# Mutating a minibinder against a nuclear transport factor 2 family protein

The target is a nuclear transport factor 2 family protein from an Acidobacteriota bacterium.

Target sequence: MNEQENTKLVKRVYELFKSGDVEGFLNMFSDDVSWETPKVENTPFNGKISGKENLVNWITAYSEAEEMTVFEQDEFIAQGDKVVMLGHCETRTKVTNKNFATNLVHIIPLKTAKLRDFSNFSTPLPLKKPTLRHKLRKFQ

Starting binder: MSEFEELLEALENSEDMSSDERFELLKEVQKVISKYIKDNGLEKFMGFLILMQKREVMLKEGIMSKEEAVEDMKAIALLLLRKIIEYEEEVEEQ

Every structure and outcome here is a computer prediction; nothing was measured.

## Binder helix 3 and target Glu66

Problem 1. Binder Leu51 rests on target Tyr62, while binder Lys54 forms a salt bridge with target Glu66 and lies against Phe100. Is L51M+K54L a good or bad idea for binding?

Solution. A bad idea: predicted binding drops sharply. Met51 meets target Ala65, and Leu54 finds no stable partner. The lost charge pair may matter, but neither mutation is isolated.

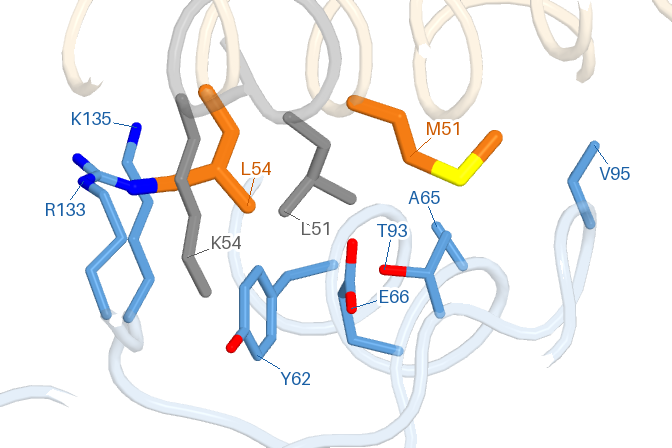
L51M+K54L near target Tyr62, Ala65 and Glu66, with old side chains gray, new ones orange and target residues blue. Only one of the repeated predictions is pictured each time, with dashes for its possible hydrogen bonds; the description keeps to bonds found in a majority of the models.

Problem 2. Is K54Q alone, at that same salt bridge, harmful or helpful?

Solution. Harmful, the prediction says, so the starting binder stays. Neutral Gln54 only grazes target Glu66 and leaves Phe100, suggesting that lysine's charge and reach both count.

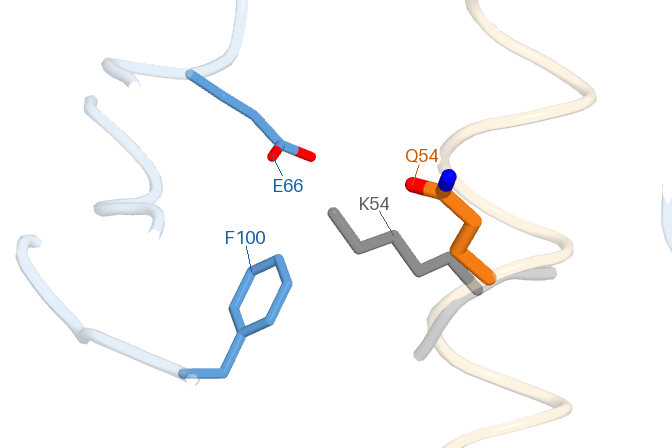
K54Q with target Glu66 and Phe100.

## Binder helix 2 and target Pro44 and Phe45

Problem 3. Binder Lys38 just brushes target Pro44 and Phe45. Would K38Y be an affinity-maturing change?

Solution. Yes, predicted affinity improves, and this becomes the best design so far. Tyr38 settles against both rings, which probably suit an aromatic partner. The binder also shifts, giving up contacts with target Asn42 while its Gln53 gains hydrogen bonds to the backbone of target Lys39 and Glu41.

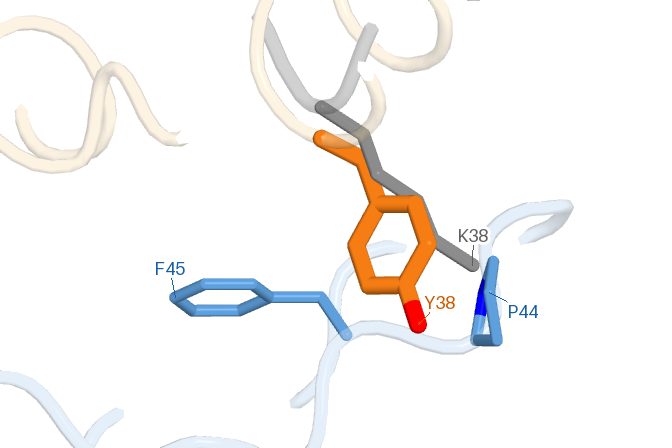
K38Y with target Pro44 and Phe45.

## Binder helix 4 and the loop around target Thr96

Problem 4. Binder Phe48 touches target Ala61, and binder Asp72 hydrogen-bonds to the side chain and backbone of target Thr96. Is F48L+D72V a good idea?

Solution. No, modelled binding falls steeply. Leu48 keeps the Ala61 contact, while Val72 touches target Thr93 but cannot hydrogen-bond through its side chain. That is a plausible cause, though either mutation could contribute.

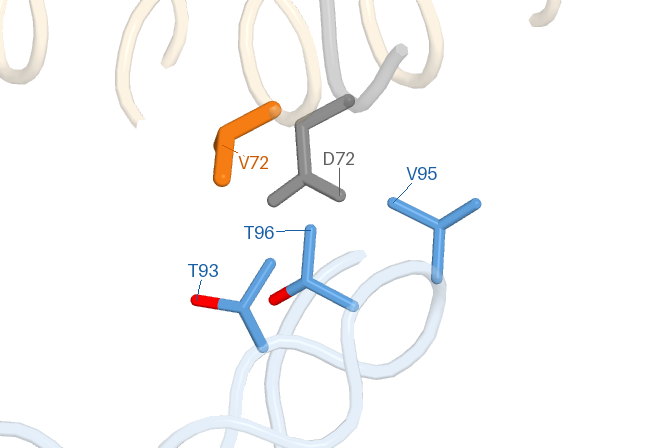
D72V with target Thr93, Val95 and Thr96.

Problem 5. D72K reverses the charge of that Thr96 partner. Does it harm or help?

Solution. It is predicted to harm greatly. The binder moves, and Lys72 turns to target Glu66 and Phe100. Its new salt bridge apparently cannot replace the hydrogen bonds to the loop.

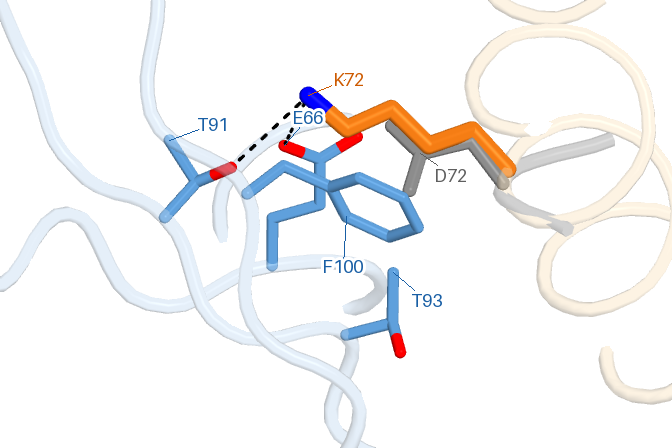
D72K near target Glu66, Thr93 and Phe100, with the old binder overlaid on the new pose.

Problem 6. Binder Asp72 holds target Thr96, and binder Leu79 barely reaches target Glu64. Would D72E+L79H mature affinity?

Solution. Yes, computed affinity rises, and both mutations join K38Y in the best design so far. Glu72 hydrogen-bonds to target Thr93 and Thr96 and to the backbone of Val95 and Thr96; the longer acid seems to reach more of the loop. His79 bonds to target Glu64, which loses its salt bridge with binder Lys83. The credit cannot be divided from this design.

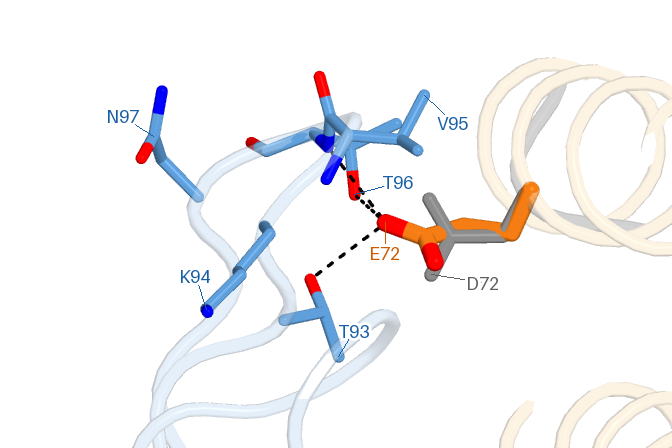
D72E with the target segment from Thr93 to Asn97.

## Along binder helix 3

Problem 7. Binder Met46 lies against target Val40, Phe45 and Ile49, and binder Met58 against target Phe100 and Pro124. Is M46I+M58S a good or bad idea?

Solution. A bad idea, with much weaker predicted binding. The binder shifts, Ile46 keeps only Phe45, and Ser58 skims Pro124. Both shorter side chains probably leave hydrophobic surface uncovered.

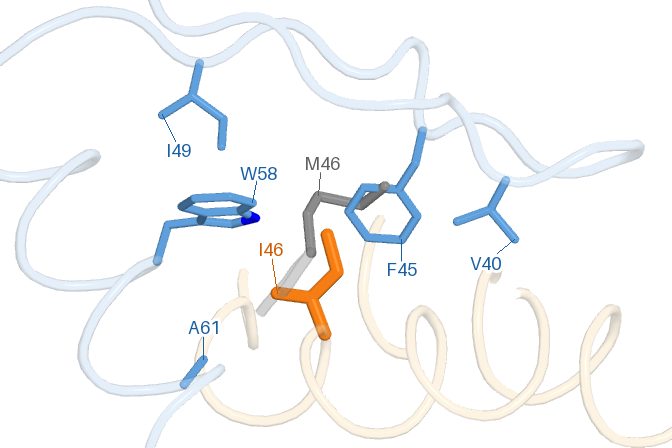
M46I with target Val40, Phe45 and Ile49.

Problem 8. Binder Leu51 now covers target Ala61, Tyr62 and Ala65. Is L51S harmful or helpful?

Solution. Very harmful, according to the model. Ser51 hydrogen-bonds to target Glu66 in a shifted pose. A small polar group seems a poor substitute for leucine on this nonpolar patch.

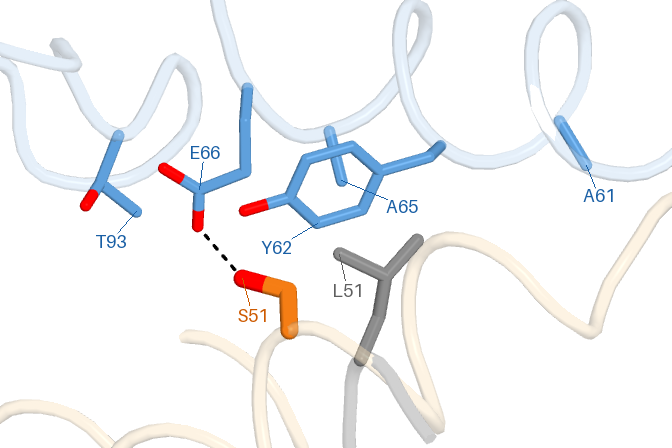
L51S with target Ala61, Tyr62, Ala65 and Glu66.

Problem 9. Binder Lys54 pairs with target Glu66 and touches Phe100 and Pro124; binder Lys60 has no regular partner. Would K54R+K60R mature affinity?

Solution. No, it badly erodes predicted affinity. Arg60 gains a salt bridge with target Glu41, but Arg54 loses all three partners and only grazes target Thr102. Positive charge alone may not suffice at 54, though K60R clouds the comparison.

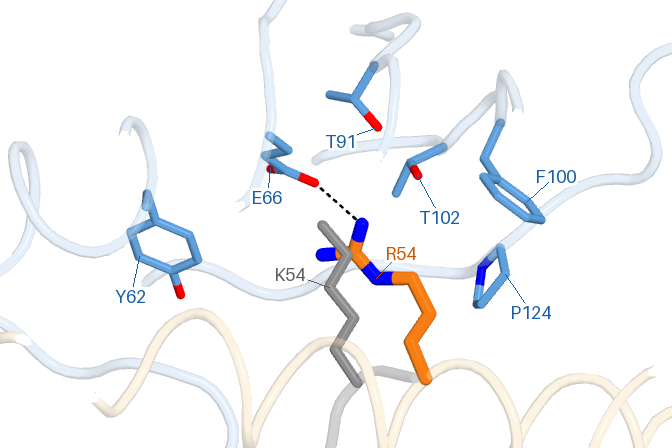
K54R with target Glu66, Phe100, Thr102 and Pro124.

Problem 10. Binder Gln53 hydrogen-bonds to the backbone of target Lys39 and Glu41. Is Q53K a good idea?

Solution. No, expected binding drops a long way. Lys53 lies along target Pro38, Lys39 and Val40 without those bonds. Glutamine's amide, which both donates and accepts hydrogen bonds, probably suits this backbone better.

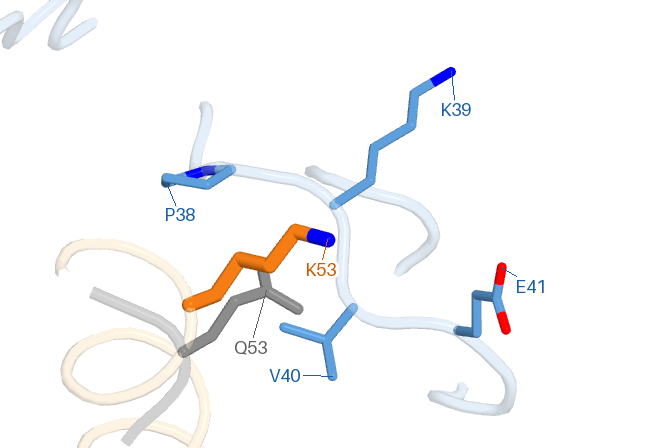
Q53K with target Pro38, Lys39, Val40 and Glu41.

## Contacts across binder helices 2, 3 and 4

Problem 11. Binder Glu72 hydrogen-bonds to target Thr93, Val95 and Thr96. Does E72T harm or help?

Solution. It does great harm in the prediction. Thr72 touches Thr93 and Thr96 but bonds to neither. Together with the valine and lysine results, this suggests the loop favors a carboxylate.

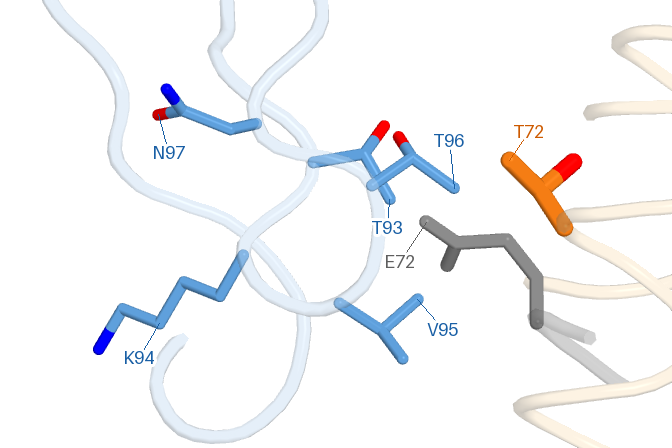
E72T with the target segment from Thr93 to Asn97.

Problem 12. Binder Phe48 sits on target Ala61. Would F48Y be affinity-maturing?

Solution. No, modelled affinity declines. Tyr48 moves to target Glu64 and Ala65, and the repositioned binder loses contacts with target Thr37, Asn54 and Asn57. The contacts do not reveal why one hydroxyl does this.

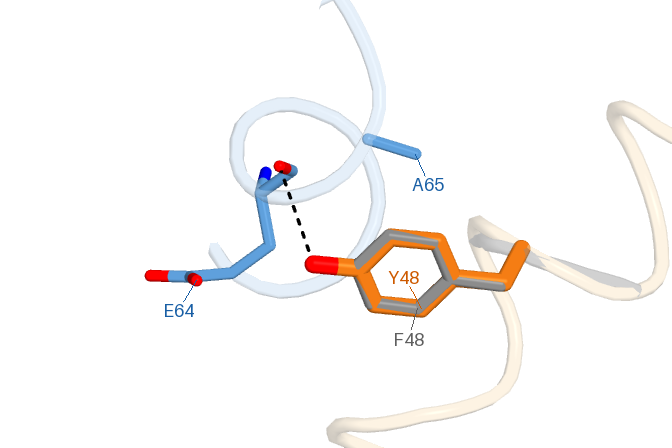
F48Y near target Glu64 and Ala65, with the old binder overlaid on the new pose.

Problem 13. Binder Tyr38 covers target Pro44 and Phe45. Binder Lys44 touches target Asn57 and bonds through its backbone to target Asn54. Is Y38M+K44F a good or bad idea?

Solution. A bad idea: computed binding is far weaker. The pose changes, Met38 retains only Pro44, and Phe44 makes no lasting contact. Losing either the ring at 38 or the polar residue at 44 could be responsible.

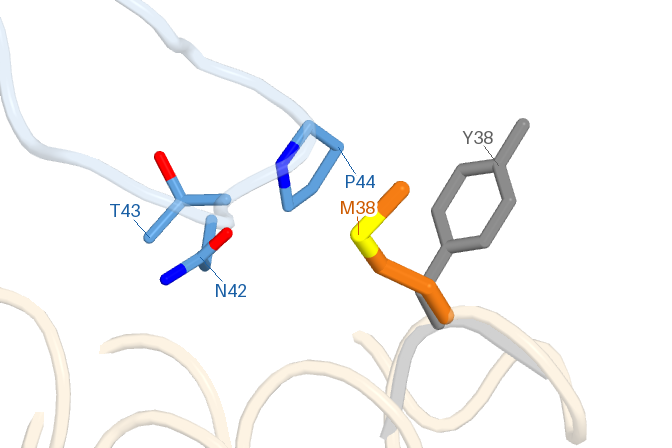
Y38M near target Asn42, Thr43 and Pro44, with the old binder overlaid on the new pose.

Problem 14. Binder Glu43 hydrogen-bonds to target Asn54, and binder Glu71 brushes target Val95 and Thr96. Is E43L+E71H harmful or helpful?

Solution. Strongly harmful, by prediction. In a shifted pose, Leu43 rests on Asn54 and bonds through its backbone to target Asn57, while His71 meets Thr96. Asn54 may prefer a polar partner, but neither mutation is tested alone.

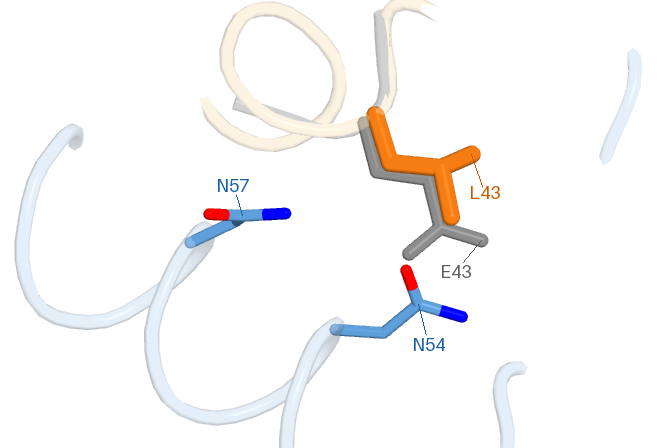
E43L near target Asn54 and Asn57, with the old binder overlaid on the new pose.

Problem 15. Binder His79 hydrogen-bonds to target Glu64. Would H79M mature affinity?

Solution. No, predicted affinity stays about flat, and His79 is kept. Met79 hardly touches Glu64, but binder Lys83 regains its salt bridge there, perhaps compensating. This hints that D72E supplies most of the gain in Problem 6.

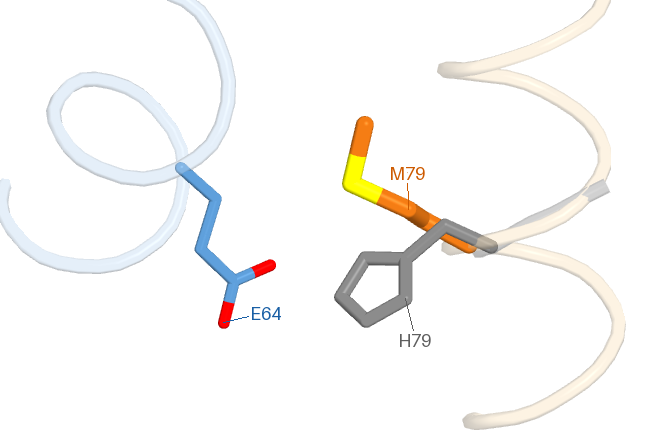
H79M with target Glu64.

## The middle of binder helix 3

Problem 16. Binder Lys54 contacts target Glu66, Phe100 and Pro124. Is K54M, similar in length but uncharged, a good idea?

Solution. No, predicted binding plunges. The binder shifts, and Met54 goes to target Trp58 instead. Length without charge appears insufficient.

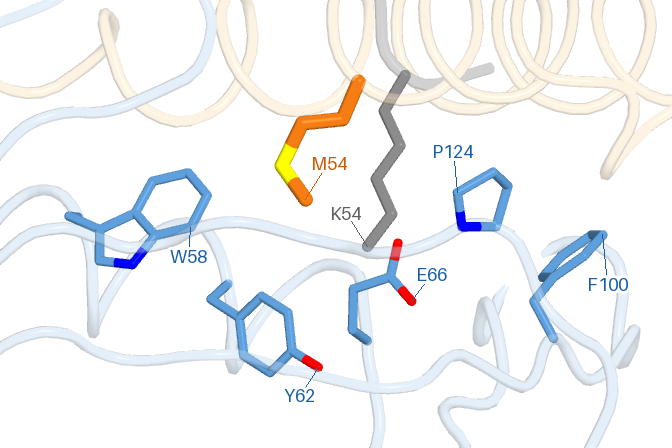
K54M with target Trp58, Glu66, Phe100 and Pro124.

Problem 17. Binder Ile50 nestles against target Thr37 and Pro38. Does I50K harm or help?

Solution. The model predicts severe harm. Lys50 hydrogen-bonds to Thr37 and the backbone of Pro38 and touches target Phe45, but the binder moves, losing contacts with target Asn54, Asn57 and Ala61. Burying a charge here probably costs more than the bonds return.

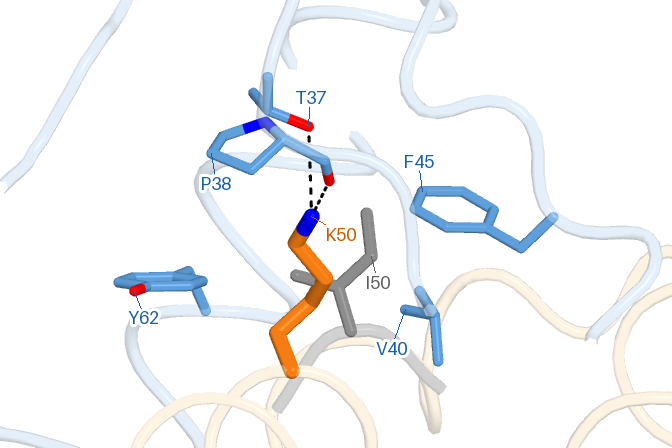
I50K with target Thr37, Pro38 and Phe45.

Problem 18. Binder Leu51 covers target Ala61, Tyr62 and Ala65, and binder Lys54 pairs with target Glu66. Would L51Q+K54A be affinity-maturing?

Solution. No, expected affinity falls. In a shifted pose, Gln51 hydrogen-bonds to Glu66 and Ala54 grazes target His134. Losing both the nonpolar cover and the salt bridge is the likely cause, though the contacts do not explain why this costs less than L51S alone.

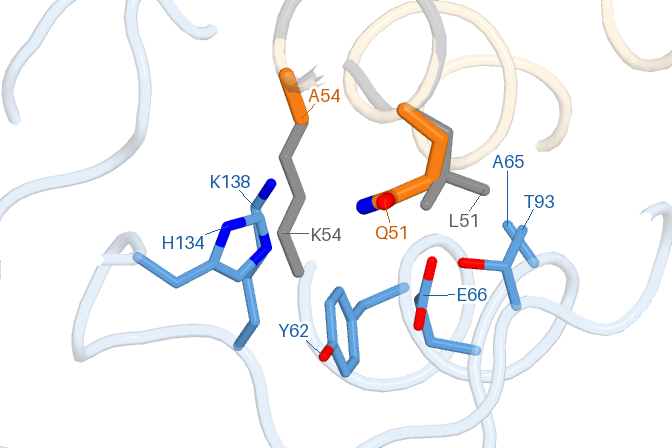
L51Q+K54A near target Tyr62, Ala65, Glu66 and His134, with the old binder overlaid on the new pose.

## What the target asks of a binder

The best design overall comes from Problem 6 and carries K38Y+D72E+L79H. It is predicted to bind better than the starting binder, with a confidently modelled interface.

Final binder: MSEFEELLEALENSEDMSSDERFELLKEVQKVISKYIYDNGLEKFMGFLILMQKREVMLKEGIMSKEEAVEEMKAIALHLLRKIIEYEEEVEEQ

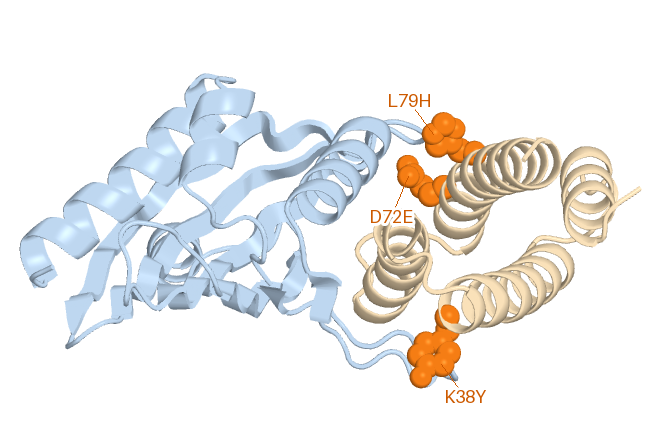
The final complex, with the target pale blue, the binder pale orange and the mutated side chains as orange spheres.

The predictions favor an aromatic ring at binder position 38, against target Pro44 and Phe45, and nonpolar side chains along helix 3: Ile50 on target Thr37 and Pro38, and Leu51 on target Ala61, Tyr62 and Ala65. Binder Phe48 fares better than tyrosine. Binder Met46 and Met58 also look worth keeping, though they are only changed together.

Among polar contacts, the predictions favor binder Gln53 for the backbone of target Lys39 and Glu41, binder Lys54 for target Glu66, and an acid at binder position 72, probably glutamate, for the target's Thr93 to Thr96 segment. Binder position 79 accepts histidine or methionine about equally.

They disfavor small polar or charged residues on the nonpolar patches, every tested replacement of binder Lys54, and trading an established contact for a new hydrogen bond or salt bridge that comes with the binder sliding out of place.